A binder for this site on the YdhG-like domain-containing protein has to meet two kinds of chemistry at once. The target's strands and loops present aromatic rings and methionines, which favor burial, among histidines, lysines and arginines, which give up water at a cost unless a polar partner replaces it. Every structure and every verdict on binding that follows comes from computation rather than experiment.

Target sequence: MCQDQSMKTSIATSVDEYIAAQPEGLRPKLEQVRAAIRKAVPDAVEGIGYRMPGYKLHGKPMLYFAGFKEHYSLFAASGTFFAALEEELRGYELRKGTIHFRLDKPVPVKLIGRIAKLRAEGIAAARKKATQ

Starting design, a helical minibinder of 93 residues: GLSKAERTARAVSIMKSLIDQFDTAIERGEPVGDLDFSLLNWDDLSDDTRDIIRDIQDDLKRLEKLPKDSKAYSKIANKVAQDLGYAEFQVQI

A model of the two together, with the target as the first chain:
Amino acid sequence: MCQDQSMKTSIATSVDEYIAAQPEGLRPKLEQVRAAIRKAVPDAVEGIGYRMPGYKLHGKPMLYFAGFKEHYSLFAASGTFFAALEEELRGYELRKGTIHFRLDKPVPVKLIGRIAKLRAEGIAAARKKATQ
Amino acid sequence: GLSKAERTARAVSIMKSLIDQFDTAIERGEPVGDLDFSLLNWDDLSDDTRDIIRDIQDDLKRLEKLPKDSKAYSKIANKVAQDLGYAEFQVQI
Repeated sequence: MCQDQSMKTSIATSVDEYIAAQPEGLRPKLEQVRAAIRKAVPDAVEGIGYRMPGYKLHGKPMLYFAGFKEHYSLFAASGTFFAALEEELRGYELRKGTIHFRLDKPVPVKLIGRIAKLRAEGIAAARKKATQ
Repeated sequence: GLSKAERTARAVSIMKSLIDQFDTAIERGEPVGDLDFSLLNWDDLSDDTRDIIRDIQDDLKRLEKLPKDSKAYSKIANKVAQDLGYAEFQVQI
């Protein structure tokens, strides 16, 4: 039995495993993020990629999220997909394609769903152009 | 010259190697400051990707100055691990 005592991150193999490993205060927040994405893009395939829970669409990476001690984050692609959301994003902490969400605020499920839909539309547009 | 698909595949391969090197160093308690991002063709990277990599490089320098058993080290190491995943995400798309 290979049981390594090294100090390393435990890499979850499913979104269920990832969320179950989070502190109790974070779990319902991440479940709401998960639900918002699944509702917005039901065809997206859930899994672990880039060490984060997230979603692929048509085999392409779409959107990922992660929990931290005092916040959780959504990892989106380029900021160019967020131009239509600029005003709504103004109140959030943004870092290079990452949106941070405070634990003491409600999960902005409608905004998260809109981000997911914009990502999905970008993937679909690129696929359509590639088949011409 | 390499095609766009070939350049993307090479950049993804380099990112996966850097992620593996980082993971290995963390697991073994080894220095993390030797990751070599110069293998990437920076002209092929988006501005967003370049910014993420610069943040990673800065954080790696900070990690080399912190005690490995400190809370600050663990926090920054986790941030680097996640940023490396996101950088691979950005390079892939």

In the starting model, the binder's helix 3 supplies most of the interface. Its Tyr86 lies against target Phe75 and Gly97, and its Phe89 sits among target Tyr50, Pro61, Met62, Tyr64, Ala76 and Ala77. From helices 1 and 2, Asp23 and Asp55 form salt bridges to target Arg51 and Lys96, respectively. Each mutant is made from, and compared with, the baseline, meaning the best design so far.

## Mutant 1: A81K

With A81K, the binder is predicted to hold the target less firmly. Ala81, on helix 3, only grazes target Arg51, and the mutant cannot be placed reliably on the target. A long, positive side chain beside an arginine may suffer both crowding and repulsion. The swap is dropped.

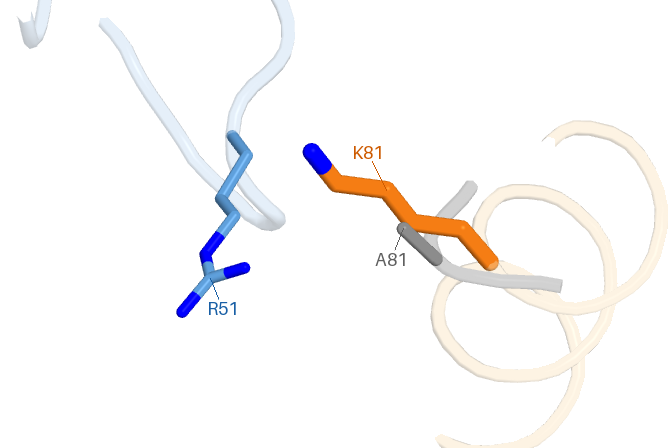
A81K beside target Arg51, with the old side chain in gray, the new one in orange and the target in blue. Throughout, dashed lines are the polar contacts of just the one model drawn; the discussion ignores those that don't recur across predictions.

## Mutant 2: E27Y

According to the prediction, the E27Y mutant binds much as the baseline does. Glu27, on helix 1, brushes target Ser6, and the tyrosine brushes Met7 instead. The ring apparently finds little surface to bury, and the baseline stands.

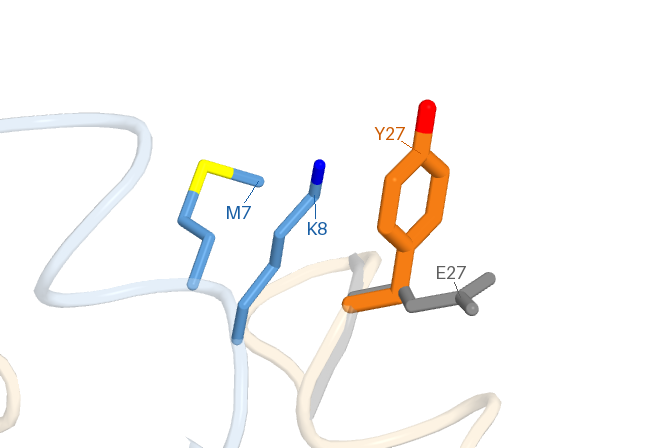
E27Y near target Met7 and Lys8, with the old binder laid onto the new pose.

## Mutant 3: E27L

The thing to know about E27L is that it leaves the predicted interaction essentially alone. Leucine trades the faint contact with target Ser6 for equally faint ones with Asp4 and Gln5, while the binder shifts and its Asp48 meets target Lys96. Position 27 seems too peripheral for its chemistry to matter much, and Glu27 stays.

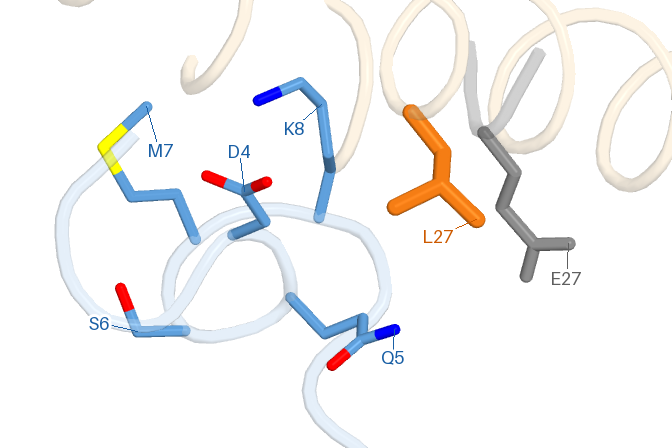
E27L with the target segment from Asp4 to Lys8.

## Mutant 4: G85I

With G85I, the modelled grip on the target loosens. Gly85, on helix 3, lies just within reach of target Tyr50, and the mutant has no trustworthy bound arrangement. Glycine lets a helix approach a surface closely, so a branched side chain plausibly gets in the way. Glycine is retained.

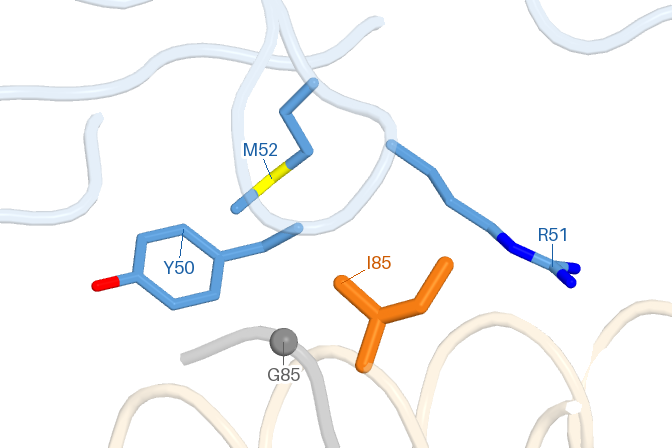
G85I with target Tyr50, Arg51 and Met52.

## Mutant 5: K79S, Q82E and V91I

The mutant combining K79S, Q82E and V91I is predicted to bind worse than the baseline. Of these helix 3 residues, Gln82 lightly touches target Phe68, while Lys79 and Val91 have no persistent partner. The mutant's placement is uncertain, so contacts do not explain the loss and no single swap can be blamed. The set is discarded.

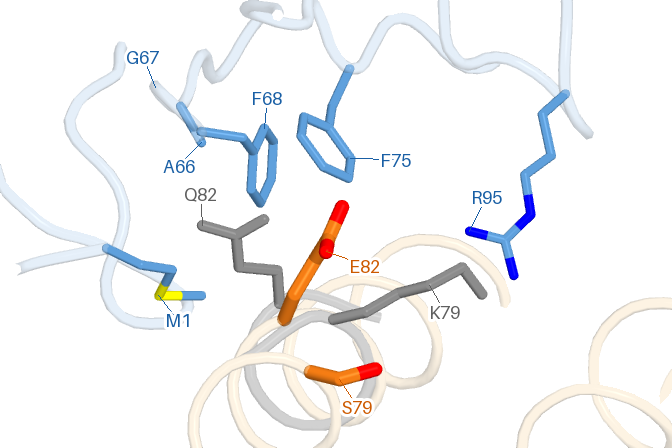
Q82E and K79S with target residues including Phe68, Phe75 and Arg95.

## Mutant 6: Y86D

The main point about Y86D is that the computed interaction hardly changes. Aspartate keeps the contact with target Phe75 but gives up the tyrosine's packing against Gly97 and its hydrogen bonds to the Ala76 and Gly97 backbone. The binder shifts and brings its Asp48 against target Lys96, which may compensate. The swap is not adopted.

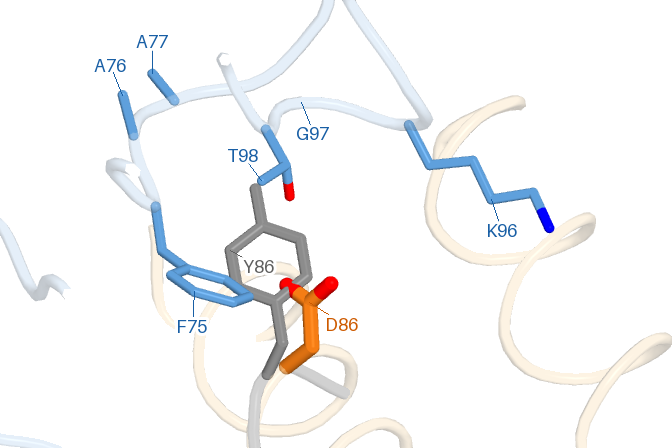
Y86D with target Phe75 to Ala77 and Lys96 to Thr98.

## Mutant 7: E88A

With E88A, the binder is expected to hold the target less firmly. Glu88, on helix 3, rests against target Tyr50, whereas the alanine mutant settles into no reliable pose. A methyl group may be too short to supply the packing that glutamate's longer chain offers. The baseline is unchanged.

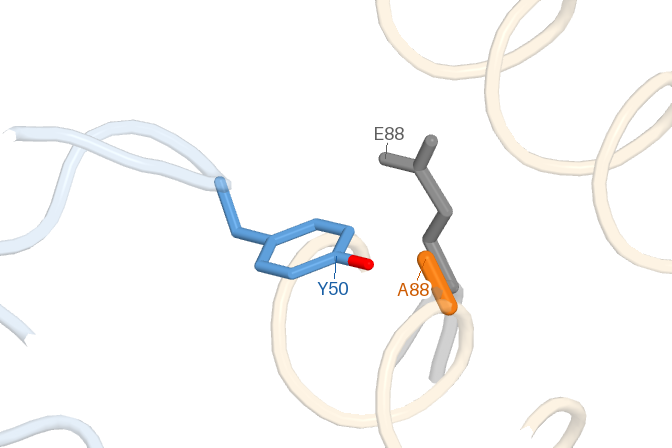
E88A beside target Tyr50.

## Mutant 8: Y86F

According to the prediction, the Y86F mutant binds about as well as the baseline. Removing the hydroxyl costs the hydrogen bonds to the target backbone, but the ring now lies against target Met52, Phe75, Lys96 and Thr98. Packing may offset the lost bonds, though the similar result with aspartate suggests that a ring is optional here. The swap is set aside.

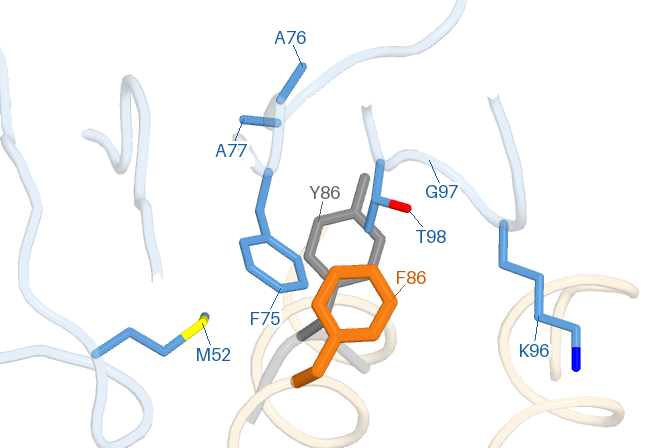
Y86F with target residues including Met52, Phe75, Lys96 and Thr98.

## Mutant 9: N78D

What matters about N78D is that it strengthens the predicted interaction. Neither side chain at this helix 3 position contacts the target consistently. The binder does shift, setting its Asp48 against target Lys96 and letting its Tyr86 hydrogen-bond to that lysine's backbone. The added negative charge may suit a site rich in lysine and arginine, but no direct contact establishes this. N78D enters the baseline.

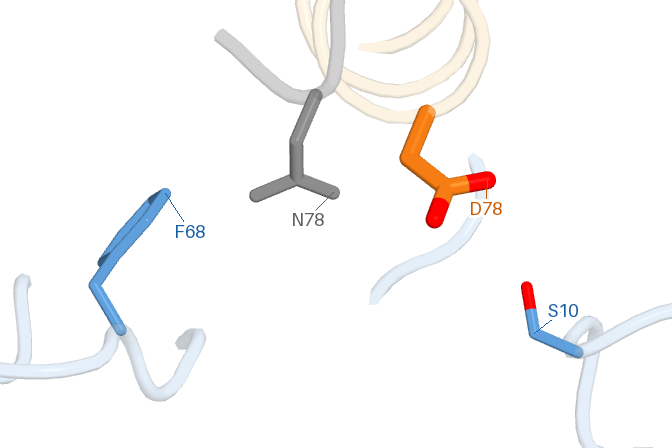
N78D with target Ser10 and Phe68.

## Mutant 10: D23S, Q82E and Y86Q

With D23S, Q82E and Y86Q together, the binder holds the target more firmly in the model. Where Gln82 simply leaned on target Phe68, Glu82 nestles among Phe68, Phe75, Thr98 and His100, hydrogen-bonds to His71, Ser73 and His100, and forms a salt bridge with Arg95. Such partners can repay the cost of taking a carboxylate out of water. Gln86 preserves the tyrosine's contacts with target Phe75 and the Lys96 backbone, and adds a hydrogen bond to Thr98.

On helix 1, Ser23 gives up the salt bridge to target Arg51. The binder also moves, so that target Tyr50 meets its Lys16, Ile19 and Asp20 instead of its Glu88 and Phe89. All three swaps carry forward, although this mutant cannot divide the credit among them. Q82E was also part of the unfavorable mutant 5, so its value may depend on the surrounding sequence.

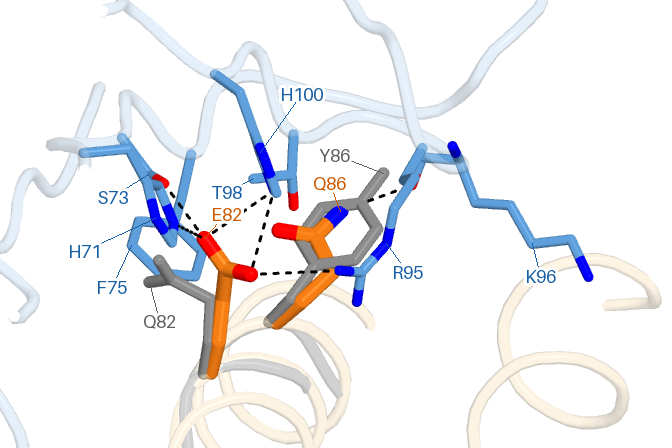
Q82E and Y86Q with target residues including His71, Ser73, Arg95, Thr98 and His100, with the old binder laid onto the new pose.

## Mutant 11: S23Y

The prediction has the S23Y mutant binding better than the baseline. Ser23 scarcely reaches target Arg51, whereas tyrosine lies against it, and binder Glu88 gains a hydrogen bond to target Tyr64. An aromatic face suits arginine's flat, positive group, which probably contributes to the gain. Tyr23 is kept.

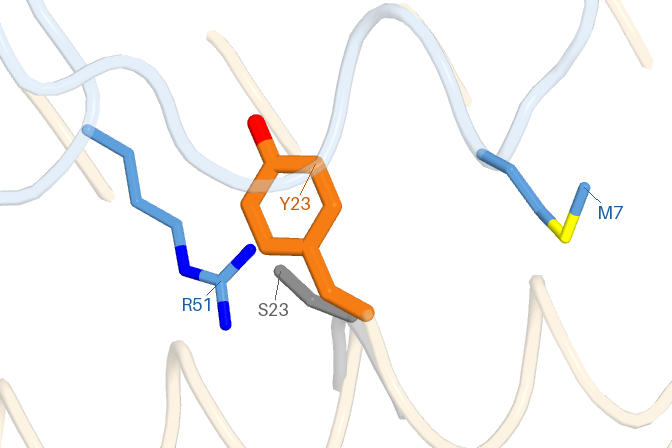
S23Y with target Met7 and Arg51.

## Mutant 12: E88M

The thing to know about E88M is that it strengthens the computed interaction. Methionine forfeits the hydrogen bond to target Tyr64 and settles against Tyr50, which binder Val12 now also touches. Flexible, nonpolar cover for that ring seems to outweigh losses elsewhere: hydrogen bonds from binder Gln86 and Gln92 to the target's Ala77 backbone and Tyr64, and contact between binder Phe89 and target Leu63. Met88 joins the baseline.

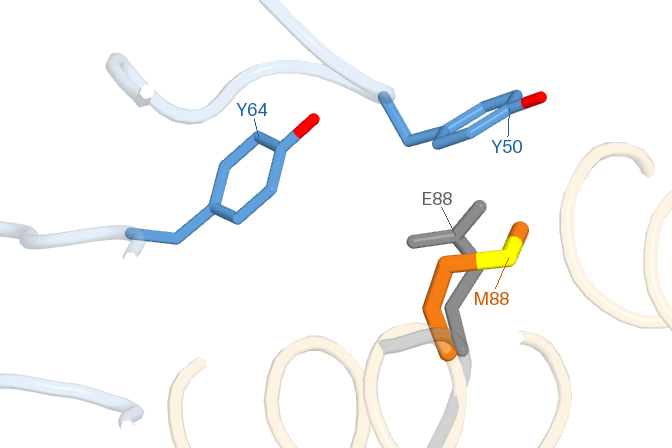
E88M with target Tyr50 and Tyr64.

## Mutant 13: D55L, A81I and E82I

With D55L, A81I and E82I, the binder is predicted to hold the target far less firmly. Asp55 has no regular partner by this stage, and leucine only skims target Arg95, while Ile81 makes fuller contact with target Phe68 than alanine did. Ile82 keeps glutamate's packing partners but loses its hydrogen bonds and salt bridge, and binder Asp78 loses a hydrogen bond to the target's Lys69 backbone. The missing polar network is the likeliest cause, though the swaps are not separated here. None is kept.

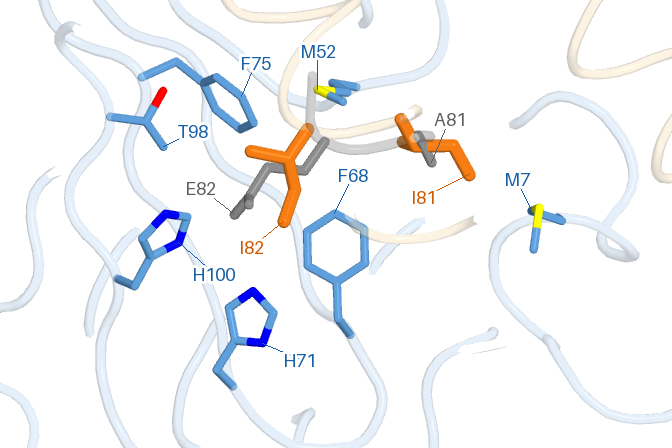
E82I and A81I with target residues including Phe68, His71, Phe75 and His100.

## Mutant 14: M88F

According to the prediction, the M88F mutant binds worse than the baseline. Phenylalanine touches target Tyr64 as well as Tyr50. Binder Ile19 and Asp20 engage Tyr50 while Val12 leaves it, and binder Asp48 meets target Lys96. These broader contacts do not explain the loss, though a rigid ring may fit less comfortably than a flexible chain. Met88 stays.

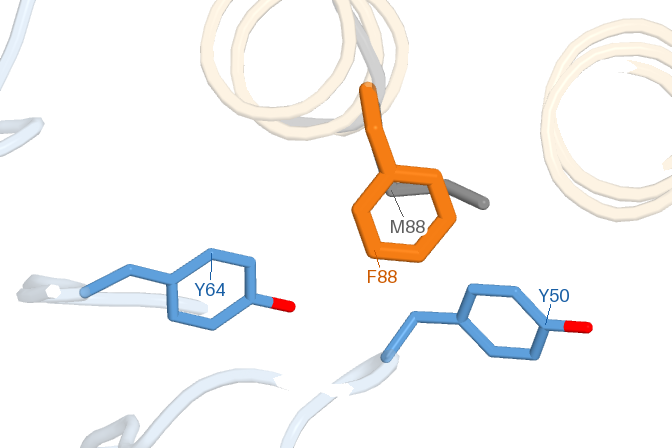
M88F with target Tyr50 and Tyr64.

## Mutant 15: F89K

The main point about F89K is that it weakens the modelled interaction. Phe89, on helix 3, is surrounded by target Pro61, Met62, Tyr64, Phe75 and Ala76, of which lysine retains only Tyr64. A slender, charged chain is presumably a poor substitute for a ring in this largely nonpolar patch. Phe89 is retained.

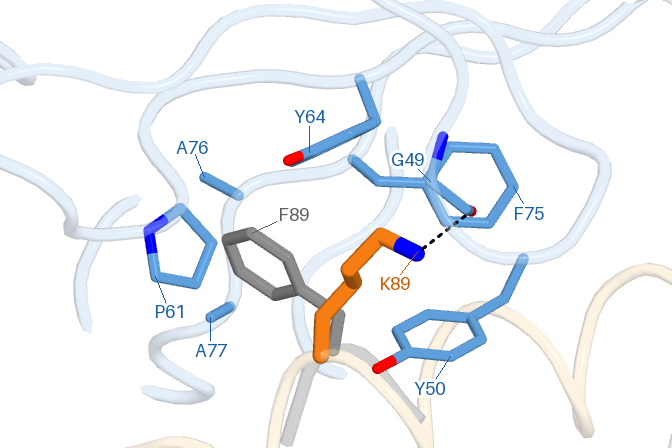
F89K with target residues including Pro61, Tyr64, Phe75 and Ala76.

## Mutant 16: K79E, E82I and I93F

With K79E, E82I and I93F, the predicted hold on the target is far weaker. Glu79 removes a positive charge from beside target Arg95 but forms no lasting contact, and the binder's terminal residue 93 moves from target Ala77 to Pro61. Ile82 again packs without polar bonds. Binder Lys16, Asp78 and Phe89 also lose links to target Tyr50, the Lys69 backbone and Phe75, respectively. Suspicion falls on E82I, shared with mutant 13, and the baseline stands.

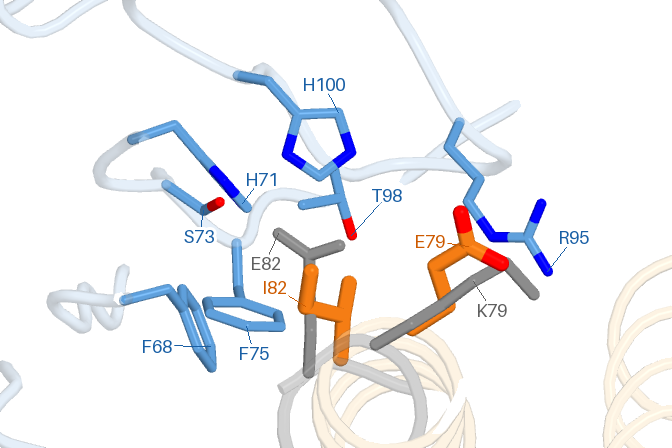
E82I and K79E with target residues including His71, Ser73, Arg95 and His100.

## Mutant 17: E82L

The E82L mutant is computed to bind far worse than the baseline. Leucine still touches target Phe68, Phe75 and His100, but offers no polar partner to His71, Ser73, His100 or Arg95. Binder Val12 leaves target Tyr50, and a new salt bridge from binder Asp55 to target Arg95 does not rescue the mutant. This swap isolates position 82 and suggests that nonpolar bulk cannot replace the carboxylate. Glu82 stays.

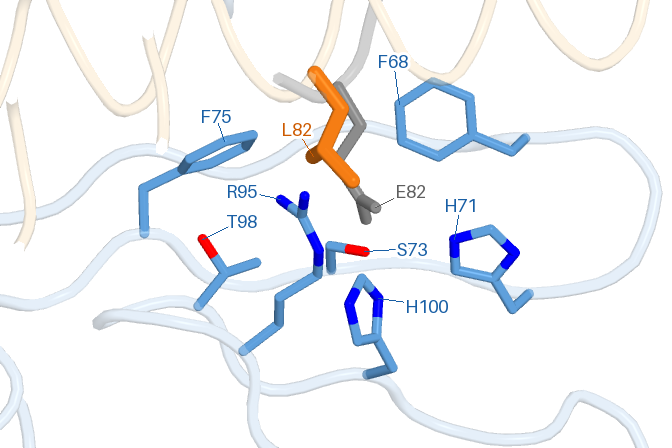
E82L with target residues including Phe68, Phe75, Arg95 and His100.

## Mutant 18: E82V

What matters about E82V is that it greatly weakens the predicted interaction. Valine reaches the same target rings as leucine and lacks the same polar bonds, while binder Phe89 regains target Leu63. Since a smaller nonpolar residue also fares badly, lost polar bonding is a better explanation than crowding. The swap is discarded.

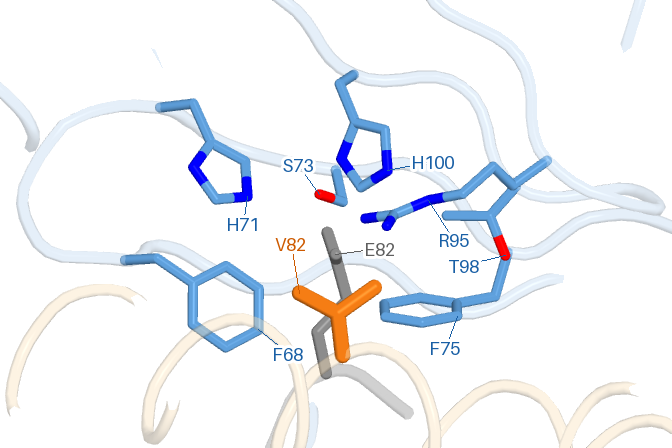
E82V with target residues including Phe68, His71, Phe75 and His100.

## Mutant 19: I93Q

With I93Q, the binder is expected to hold the target about as firmly. Its last residue, in a loop, exchanges nonpolar contact with target Ala77 for a hydrogen bond to Arg119. The trade appears roughly even, perhaps because a chain end is mobile and exposed to water. Ile93 remains.

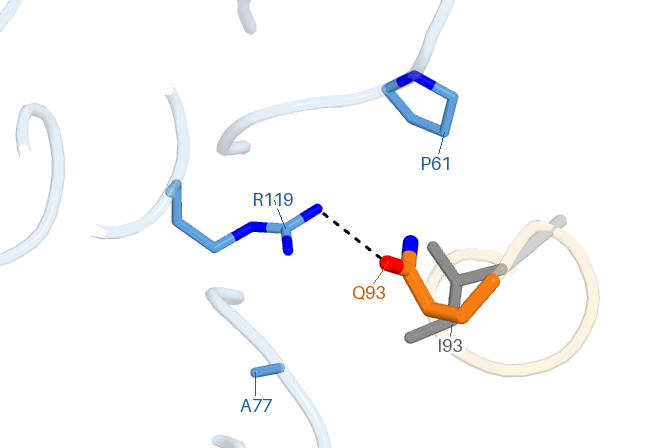
I93Q with target Pro61, Ala77 and Arg119.

## The resulting design and the target's preferences

The best design overall is mutant 12, which is predicted to bind far better than the start, through a confidently modelled interface. Relative to the start, it carries D23Y, N78D, Q82E, Y86Q and E88M.

Final sequence: GLSKAERTARAVSIMKSLIDQFYTAIERGEPVGDLDFSLLNWDDLSDDTRDIIRDIQDDLKRLEKLPKDSKAYSKIADKVAEDLGQAMFQVQI

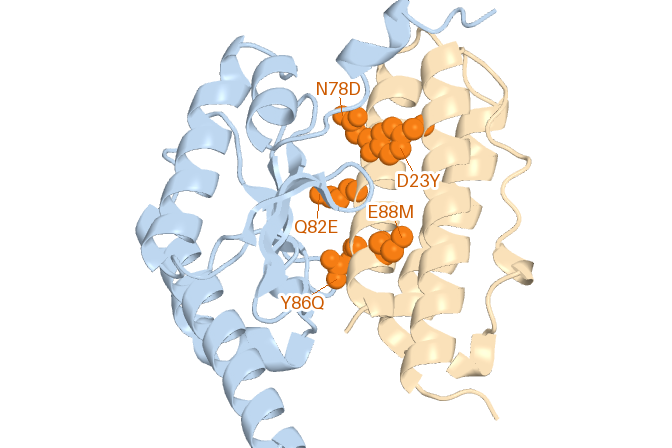
The final complex, with the target in pale blue, the binder in pale orange and the side chains that differ from the start as orange spheres.

The predictions favor a binder whose helix 3 offers both a polar and a nonpolar anchor. Position 82 calls for glutamate, which in the final pose bonds to target His71, Ser73, His100 and Arg95. Position 89 is better served by phenylalanine than by lysine, its ring covering the patch around target Pro61, Met62 and Tyr64.

Around these anchors, the models prefer methionine at 88 against target Tyr50, tyrosine over serine at 23 against target Arg51, and aspartate at 78, which pairs with target Lys69 in the final complex. Gln86 supplies hydrogen bonds to target Thr98 and the Lys96 backbone, although its separate contribution is untested. Positions 27 and 93 tolerate the single swaps tried.

The predictions argue against lysine at 81 or 89, isoleucine in place of Gly85, and alanine or phenylalanine at 88. Above all, they disfavor an aliphatic residue at 82, where a pocket lined with aromatic rings nonetheless appears to need a charged, hydrogen-bonding partner.